# Nanobody mutations at the interface with a Devosia DUF1801 protein

The target was a DUF1801 domain-containing protein from an unclassified Devosia, and the sequence used may represent a single domain of it. The site spanned helical surfaces and neighbouring loops, with aliphatic, aromatic and charged side chains.

Target sequence: MSAASNVKLLSGDNPQIPKGVGNAPVASYIAAVPGWKHGIVRAVDELVVSTIPGVKKAVKWNTPLYGLDGSTWFLSMHCFKTYVRLTFFNGTELDPLPEKSSKVPGVRYHDIGEAQGIDTDRLTAWIKQAVLLPGESCEKDHDGEARPGRCQRADRHAYRKPWRLARRNPRPHPGLDQASRSGRRRRVEMG

Starting nanobody (VHH) sequence: EVQLVESGGGLVRAGGSLRLSCAASLRSSSLVIRNMGWFRQDPGKEREFVAAILMVNGSTSYPDSVKGRFTISKDNARNAVYLQMNNLKPEDTAVYYCAVEVVDLDTGSVPDYWGQGTQVTVSS

Predicted structure:
């Protein structure tokens, strides 16, 4: 039995999928998308994976998220009544600029309607650029829009010092591998 | 793996200028440079951030101590960055290290690599 047969569809036929990490919740989301939007969300997922085989996925707020570290994200997709919305969390840094502005700083949208189809070259170019920008941790507002916590450039405050070196390097060690970035302290985080 | 080749250091009088260069060699097609930049370190002290540039869009970052005097630039075709250091002061004396943040598209890891450092000495 596929998850699609038991999945509630919310506004815009967006599937209600429990939050979860990894490929499985995203696959459940895609399988549950009905109609013309199904091919779009499947093709976007396939393109992200073919472009970045190491990509990490999750579903939060009924929305597939894509990133490198499993906690910050560069792209999401969400079904609306007349389009599938791709959200680039650092979209203002992309060239060409995705066409829809957002009230959330740094965010731009690309909306794909029924007749439009996917511009594979454009989307691939955006994905390649987006993965090379700092990731974003997001909060979702009550209306279902993603709200990045803070943003774009990690150089604001707790950016990785200087781009996320979790520990000081007291001497040069070319090629020395640090603890995994996901396992470094600290965090953030830092982010 | 990644190798970094730094050059351009040396001795200069206060008020003078130097230009540092750093080029990265990537051994795998799955590796893409995200950030490149420069750090400096006095003996016995913590390494200090000096400048960084995002290779994808040219966005730059500097601490207040060098802002307006130092300029980082990039050449994506050569996987290289340059640091123009103007109006140098004795307190800019340090070993300068090139660093690169790399994304491995196949694994999703984002390792850092460091150069061996080049000495910059600013005399009064």
């Amino acid at each position: 039995m596929s998850a699609a047969s038991n999945v509630k569809l919310l506004s815009g036929d967006n599937p209600q999928i429990p939050k979860g990490v990894g490929n499985a919740p995203v696959a459940s989301y895609i399988a549950a998308v009905p109609g013309w939007k199904h091919g779009i969300v499947r093709a976007v997922d396939e393109l992200v994976v073919s472009t970045i085989p190491g990509v990490k996925k999750a579903v939060k707020w009924n929305t597939p998220l894509y990133g490198l570290d499993g906690s910050t994200w560069f792209l999401s997709m969400h079904c609306f009544k007349t389009y599938v919305r791709l959200t680039f969390f650092n979209g203002t840094e992309l060239d060409p600029l995705p066409e829809k502005s957002s009230k959330v700083p740094g965010v731009r949208y690309h909306d794909i309607g029924e007749a439009q189809g996917i511009d594979t070259d454009r989307l691939t170019a955006w994905i390649k650029q987006a993965v090379l920008l700092p990731g974003e941790s997001c909060e979702k507002d009550h209306d279902g829009e993603a709200r990045p916590g803070r943003c774009q450039r990690a150089d604001r405050h707790a950016y990785r010092k200087p781009w996320r070196l979790a520990r000081r390097n007291p001497r040069p060690h070319p090629g020395l591998d640090q603890a995994s970035r996901s396992g470094r302290r600290r965090r953030v985080e830092m982010g | 793996e990644v190798q970094l080749v730094e050059s351009g250091g040396g001795l200069v009088r206060a008020g003078g200028s130097l230009r540092l260069s750093c080029a990265a060699s990537l051994r795998s097609s799955s590796l893409v440079i995200r950030n490149m930049g420069w750090f400096r370190q006095d003996p016995g002290k913590e390494r200090e951030f000096v400048a960084a540039i995002l290779m994808v869009n040219g966005s730059t970052s500097y601490p207040d101590s060098v802002k307006g005097r130092f300029t980082i630039s990039k050449d994506n075709a050569r996987n290289a960055v340059y640091l123009q250091m103007n109006n140098l002061k004795p307190e800019d004396t340090a070993v300068y290290y090139c660093a690169v943040e790399v994304v491995d598209l196949d694994t999703g890891s984002v390792p850092d690599y460091w150069g061996q450092g080049t000495q910059v000495t600013v005399s009064s």

All structures and outcomes were computational predictions, and none was tested experimentally. Residues were numbered sequentially along each chain, rather than by an antibody scheme. Target residues are labelled as such, and all others belong to the nanobody.

In the starting complex, CDR1 and CDR2 lay against target L132, CDR3 ran alongside target I52 and G54, and both framework and loop residues met target W163. Each mutant was built from, and compared with, the best design up to that point, called the current lead.

## CDR1 and CDR3 positions

The first mutant combined N35D in CDR1, where asparagine packed against target W163, with G108A in CDR3, where glycine only grazed target G54, K56 and L68. Predicted binding was weaker than for the starting design. In a shifted pose, D35 met target L165 instead of W163, and A108 pressed against target G54 and L68. Either a carboxylate in nonpolar surroundings or crowding by the added methyl group could have been responsible.

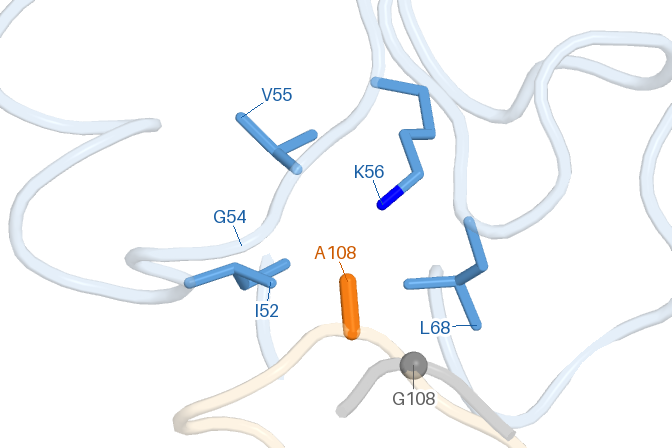
G108A near target G54, K56 and L68, with the old side chain in gray, the new one in orange and target residues in blue. These views use one predicted model apiece and draw its polar contacts as dashes; a bond that most other predictions lack is treated as absent in the text.

G108R alone placed a long, charged side chain at the same lightly contacting glycine. It was predicted to make a much poorer binder than the current lead. No reliable pose emerged. Arginine may have been too bulky here, or repelled by target K56, and the loop may also have depended on the flexibility of glycine.

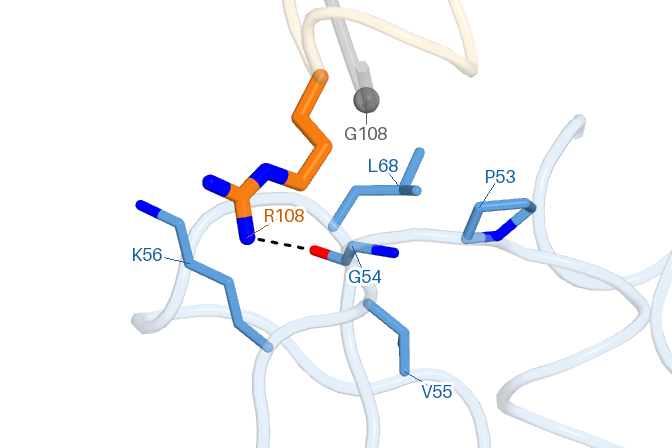
G108R with target G54, K56 and L68.

E101K reversed the charge of a CDR3 residue that packed against target W163. In terms of predicted binding, it was an improvement, and this mutant became the current lead. K101 retained the tryptophan contact, while a shift in pose brought N35 against target Y159 and S61 against target R160. Lysine plausibly suited the electron-rich indole ring better than glutamate, since it offered both a long aliphatic stem and a positive charge.

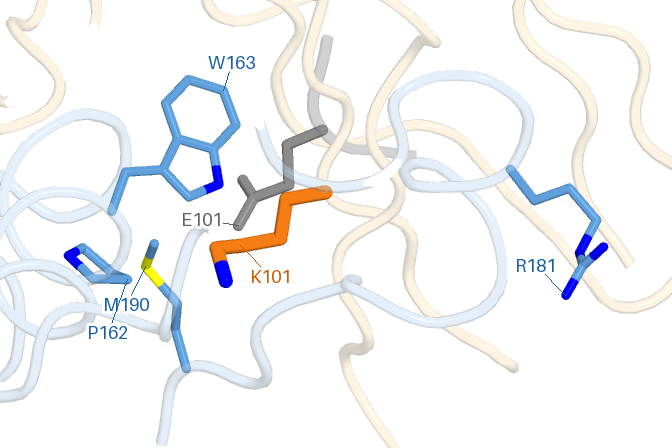
E101K with target P162 and W163.

L105Y, G108T and D112M were introduced together in CDR3. L105 had packed against target I52 and formed a backbone hydrogen bond with target G54, whereas G108 and D112 made only marginal contacts, the latter with target W163 and M190. Given these mutations, the model expected greatly diminished binding. Y105 kept the leucine's contacts and added target V131, T108 hydrogen-bonded to target K56 and the backbone of target L68, and M112 packed against target W163. However, K101 lost target W163, N35 lost target Y159, and T107 lost its backbone hydrogen bond to target K56. The new contacts may have displaced more useful ones, although no single mutation could be blamed.

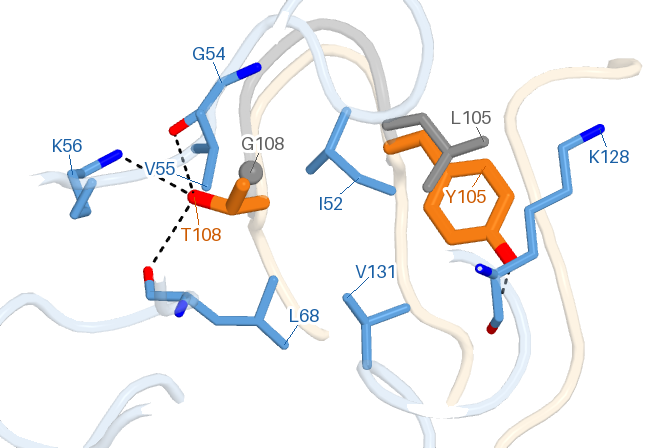
L105Y and G108T with target I52, G54, K56, L68 and V131.

R34K, at a CDR1 arginine resting on target L132, was paired with G108R, at the glycine skirting target G54, K56 and L68. Binding was predicted to be far looser than for the current lead. The complex could not be modelled with confidence. Because G108R alone had behaved this way in the starting design, the mutant revealed little about lysine at position 34.

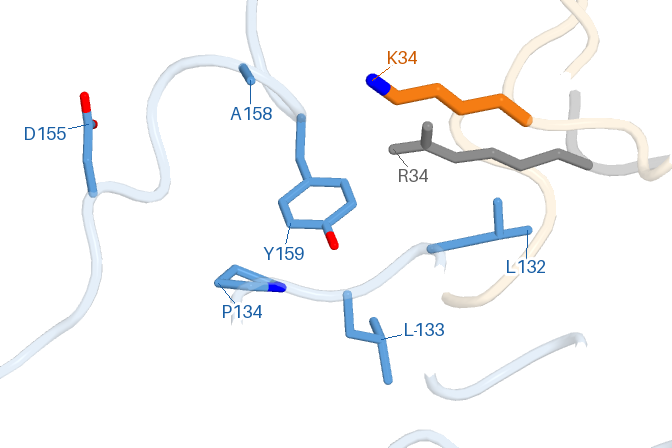
R34K with target L132, L133 and P134.

## CDR2 and the neighbouring loops

L54F enlarged a CDR2 residue that brushed target L132 and L133, and D112T removed the charge from the aspartate near target W163 and M190. The pair was predicted to leave the nanobody a poorer binder. F54 packed against target P134 and Y159, while T112 remained close only to target M190. N35 lost its contact with target Y159 and V56 its contact with target Q129, so the shift in pose may have cost more than the aromatic ring supplied.

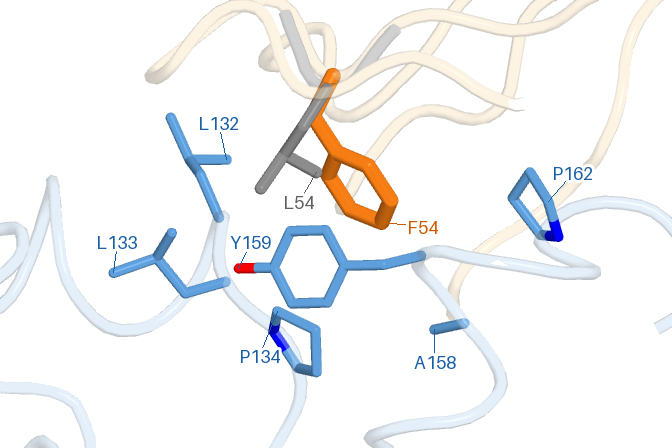
L54F with target L132, L133, P134 and Y159.

The next mutant carried N35R, D106F and P111S. N35 had packed against target Y159 and W163, D106 had formed a backbone hydrogen bond with target G54, and P111 had no persistent contact. In predicted binding, this was a step backward from the current lead. R35 kept the same aromatic partners, F106 kept the hydrogen bond and added target P53, and S111 stayed clear of the target. The contacts did not explain the decline, though losing proline might have loosened CDR3.

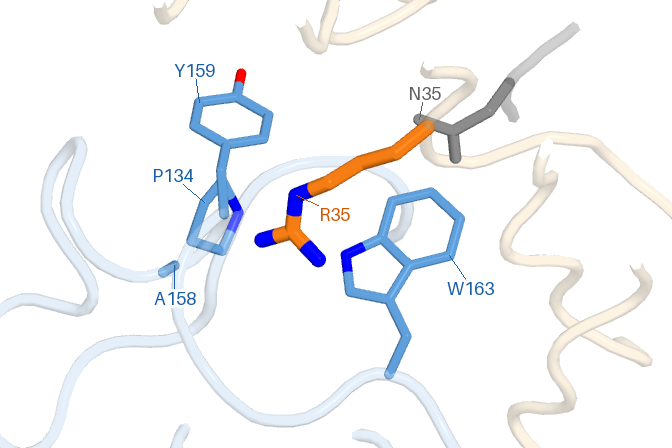
N35R with target Y159 and W163.

D106E lengthened the aspartate whose backbone bonded to target G54. The model expected essentially unaltered binding, and the mutation was not retained. E106 preserved that bond and reached target P53, while T107 lost its hydrogen bond to target K56. An interaction made through the main chain would reasonably be insensitive to so conservative a change.

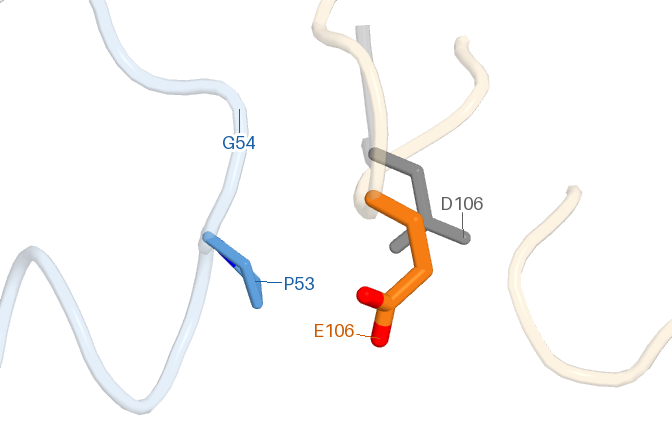
D106E with target P53 and G54.

N35S shortened the residue lying against target Y159 and W163, while V56L enlarged a CDR2 residue packed against target Q129, L132 and L133. Binding was predicted to be tighter, and both mutations joined E101K in the current lead. S35 made only slight contact with target W163, and L56 kept the valine's partners. R34 regained a hydrogen bond to the backbone of target V131 seen in the starting complex, although V103 lost target L132. Leucine may have filled the hydrophobic patch more completely, but its contribution was not separated from that of serine.

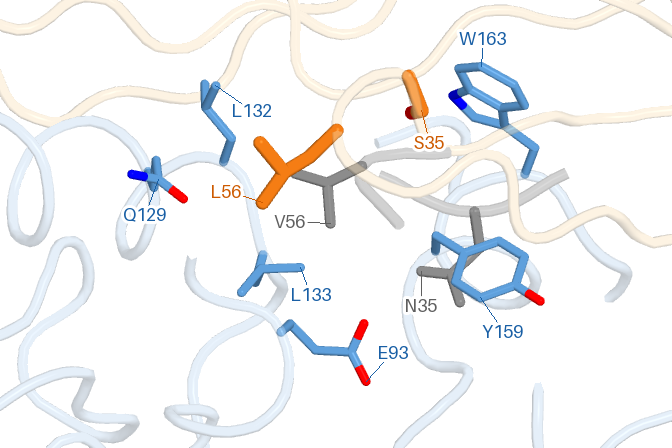
V56L and N35S with target Q129, L132, L133, Y159 and W163.

L54F was next combined with S59Q in CDR2. In the current lead, L54 packed against target Y159, which S59 only just reached. The combination was predicted to make a poorer binder. F54 settled on target L133 and P134, and Q59 grazed target P134 and R153. N57 gained packing against target E93 and L133, and Y97 against target P172, but the backbone hydrogen bonds from L105 to target G54 and from T107 to target K56 disappeared. The new CDR2 arrangement apparently came at the expense of CDR3 anchoring.

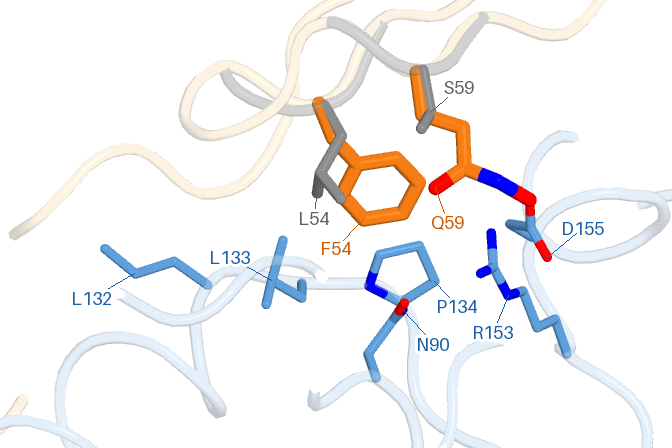
L54F and S59Q with target L132, L133, P134 and R153, showing the old binder superimposed on the new pose.

L54F and S59Q, at the residues facing target Y159, were then tested with L105Y, at the leucine that packed against target I52 and bonded to the backbone of target G54. Predicted binding improved over the current lead, and all three mutations were carried forward. F54 again lay on target L133 and P134, with Q59 at the margin. Y105 packed against target I52, K128 and V131 and hydrogen-bonded to the backbone of target K128. V103 moved from target L68 to target V131 and L132, while the hydrogen bonds from D106 to target G54 and from N57 to target E93 were lost. Only L105Y distinguished this mutant from the preceding one, so tyrosine accounted for the difference in this background. Its ring and hydroxyl probably gave CDR3 an alternative anchor on the target helix. Its presence in an earlier, much poorer mutant suggested that the benefit depended on the accompanying residues.

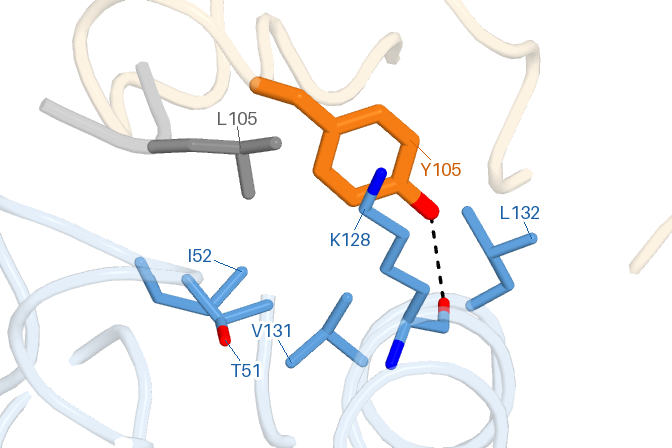
L105Y with target I52, K128, V131 and L132.

A52L, F54Y and G108T each enlarged a side chain. A52 had packed against target W163 and F54 against target L133 and P134, while G108 lay loosely beside target I52, P53 and G54. The model expected diminished binding. L52 and Y54 kept their predecessors' partners, and T108 packed against target P53. The contacts offered no clear cause, although the result matched the decline seen in every other mutant that replaced G108.

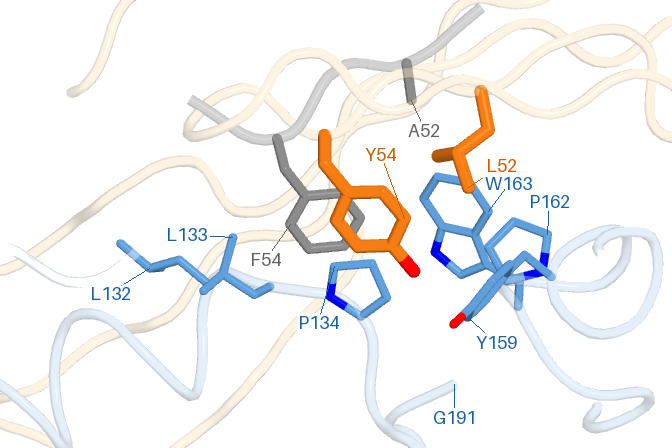
F54Y and A52L with target L133, P134 and W163.

## The CDR3 margin and contacts around target L132 and W163

D106N neutralized an aspartate that now only skimmed target P53. Predicted binding was on par with the current lead, which was kept. N106 was equally peripheral, suggesting that its charge mattered little. With a shift in pose, A52 lost its packing and D112 its hydrogen bond to target W163, without evident cost.

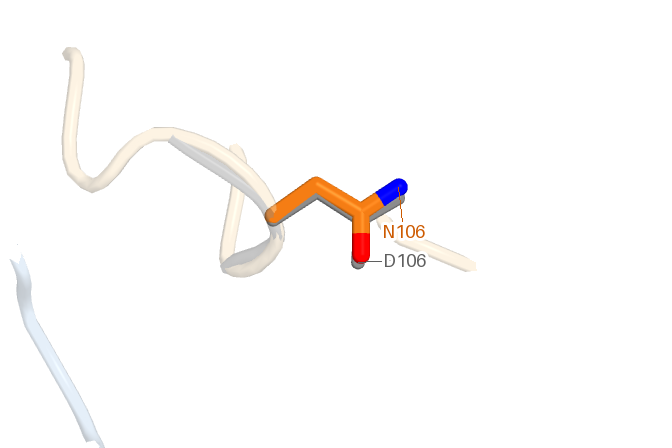
D106N, with the old binder superimposed on the new pose and no target residue near enough to be drawn.

V102A trimmed a CDR3 residue with no stable target contact. It was predicted to leave binding about unchanged and was not adopted. A102 also stayed off the target. The hydrogen bond from D112 to target W163 again disappeared, suggesting that it contributed little.

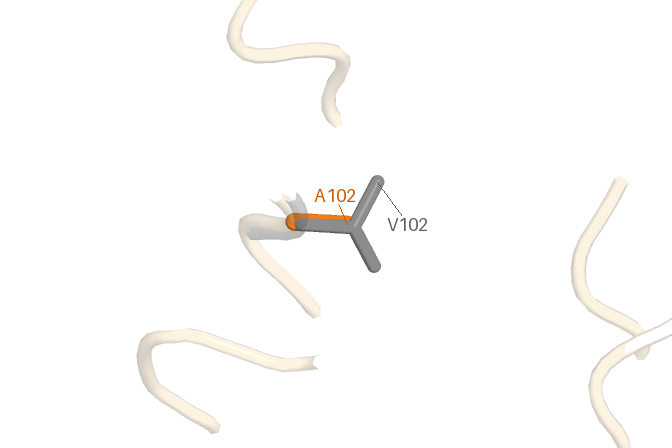
V102A, with the old binder overlaid on the new pose and no target residue within drawing range.

G37P replaced a glycine at the edge of target W163, and F54D replaced the ring lying on target L133 and P134. In predicted binding, the pair was a large step backward. No dependable pose was obtained. Proline could have distorted the strand at the end of CDR1, and aspartate would have put a charge against a nonpolar surface, so either might have been sufficient.

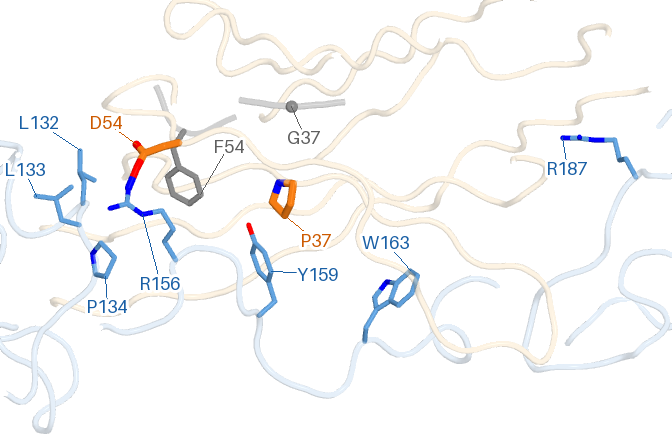
F54D and G37P with target L133, P134 and W163.

S35N restored the original residue where serine now packed against target W163, and N57S shortened a CDR2 residue contacting target E93 and L133. The model expected about the same binding, so the current lead stood. N35 still met target W163, while S57 retained only target E93. Unless the effects cancelled, both positions tolerated either small polar residue, hinting that V56L had supplied the earlier gain made with N35S.

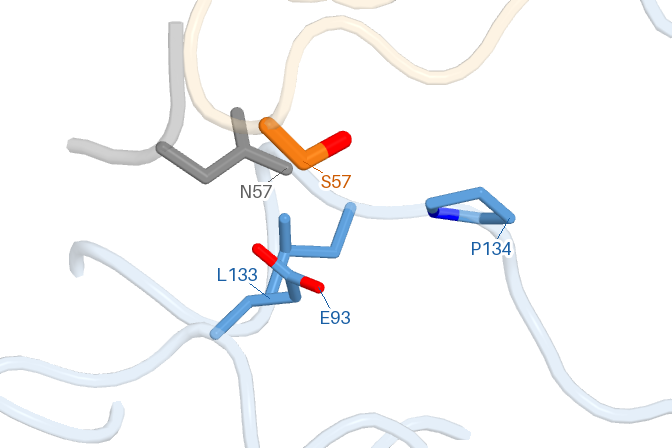
N57S with target E93, L133 and P134.

R34Y was paired with Q59S. R34 had packed against target L132 and hydrogen-bonded to the backbone of target V131 and L133, whereas Q59 only grazed target P134. Binding was predicted to be much looser than for the current lead. Y34 packed against target L132 and L133 without those hydrogen bonds, and S59 made no lasting contact. V103 exchanged target V131 for target L68, and A52 lost target W163. Loss of the guanidinium group, which is well suited to binding backbone carbonyls at a helix end, was the likelier cause, although it was not isolated.

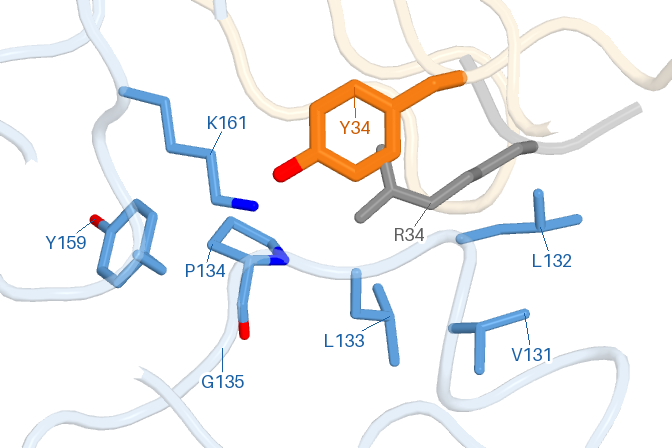
R34Y with target V131, L132, L133 and P134.

V32T introduced a hydroxyl into a CDR1 residue resting on target L132. It was predicted to leave binding much the same and was not retained. T32 kept that contact, presumably because threonine preserved the branched shape of valine.

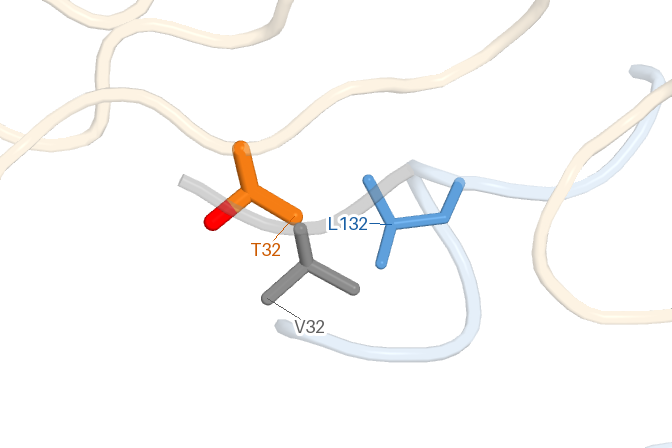
V32T with target L132.

## The final interface

The best design overall carried N35S, L54F, V56L, S59Q, E101K and L105Y. It was predicted to bind far better than the starting nanobody, with a confidently modelled interface.

Final nanobody sequence: EVQLVESGGGLVRAGGSLRLSCAASLRSSSLVIRSMGWFRQDPGKEREFVAAIFMLNGQTSYPDSVKGRFTISKDNARNAVYLQMNNLKPEDTAVYYCAVKVVDYDTGSVPDYWGQGTQVTVSS

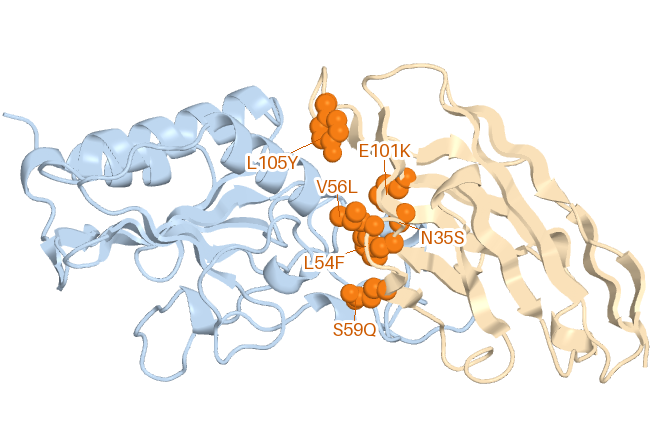
The final complex, with the target in pale blue, the binder in pale orange and side chains differing from the start as orange spheres.

The predictions favored hydrophobic coverage of target V131 through P134, supplied by V32, F54, L56 and V103, with threonine also accepted at position 32. They favored arginine at position 34, bonding to the target backbone there. Alongside F54 and Q59, they preferred tyrosine at position 105, which packed against target I52 and V131 and hydrogen-bonded to the backbone of target K128.

At target W163, the models favored lysine over glutamate at position 101, with the small residues S35, A52 and A99 and the aromatic F39 completing the contact. Framework residues F49 and E46 met target P162 and R168. Positions 102 and 106 tolerated the conservative changes tested alone.

The predictions argued against replacing G108, especially with arginine. With less certainty, because the mutations came in combination, they also disfavored charged residues at position 35, tyrosine at 34, proline at 37 and aspartate at 54. Added contacts alone did not ensure better predicted binding, particularly when existing anchors were lost in exchange.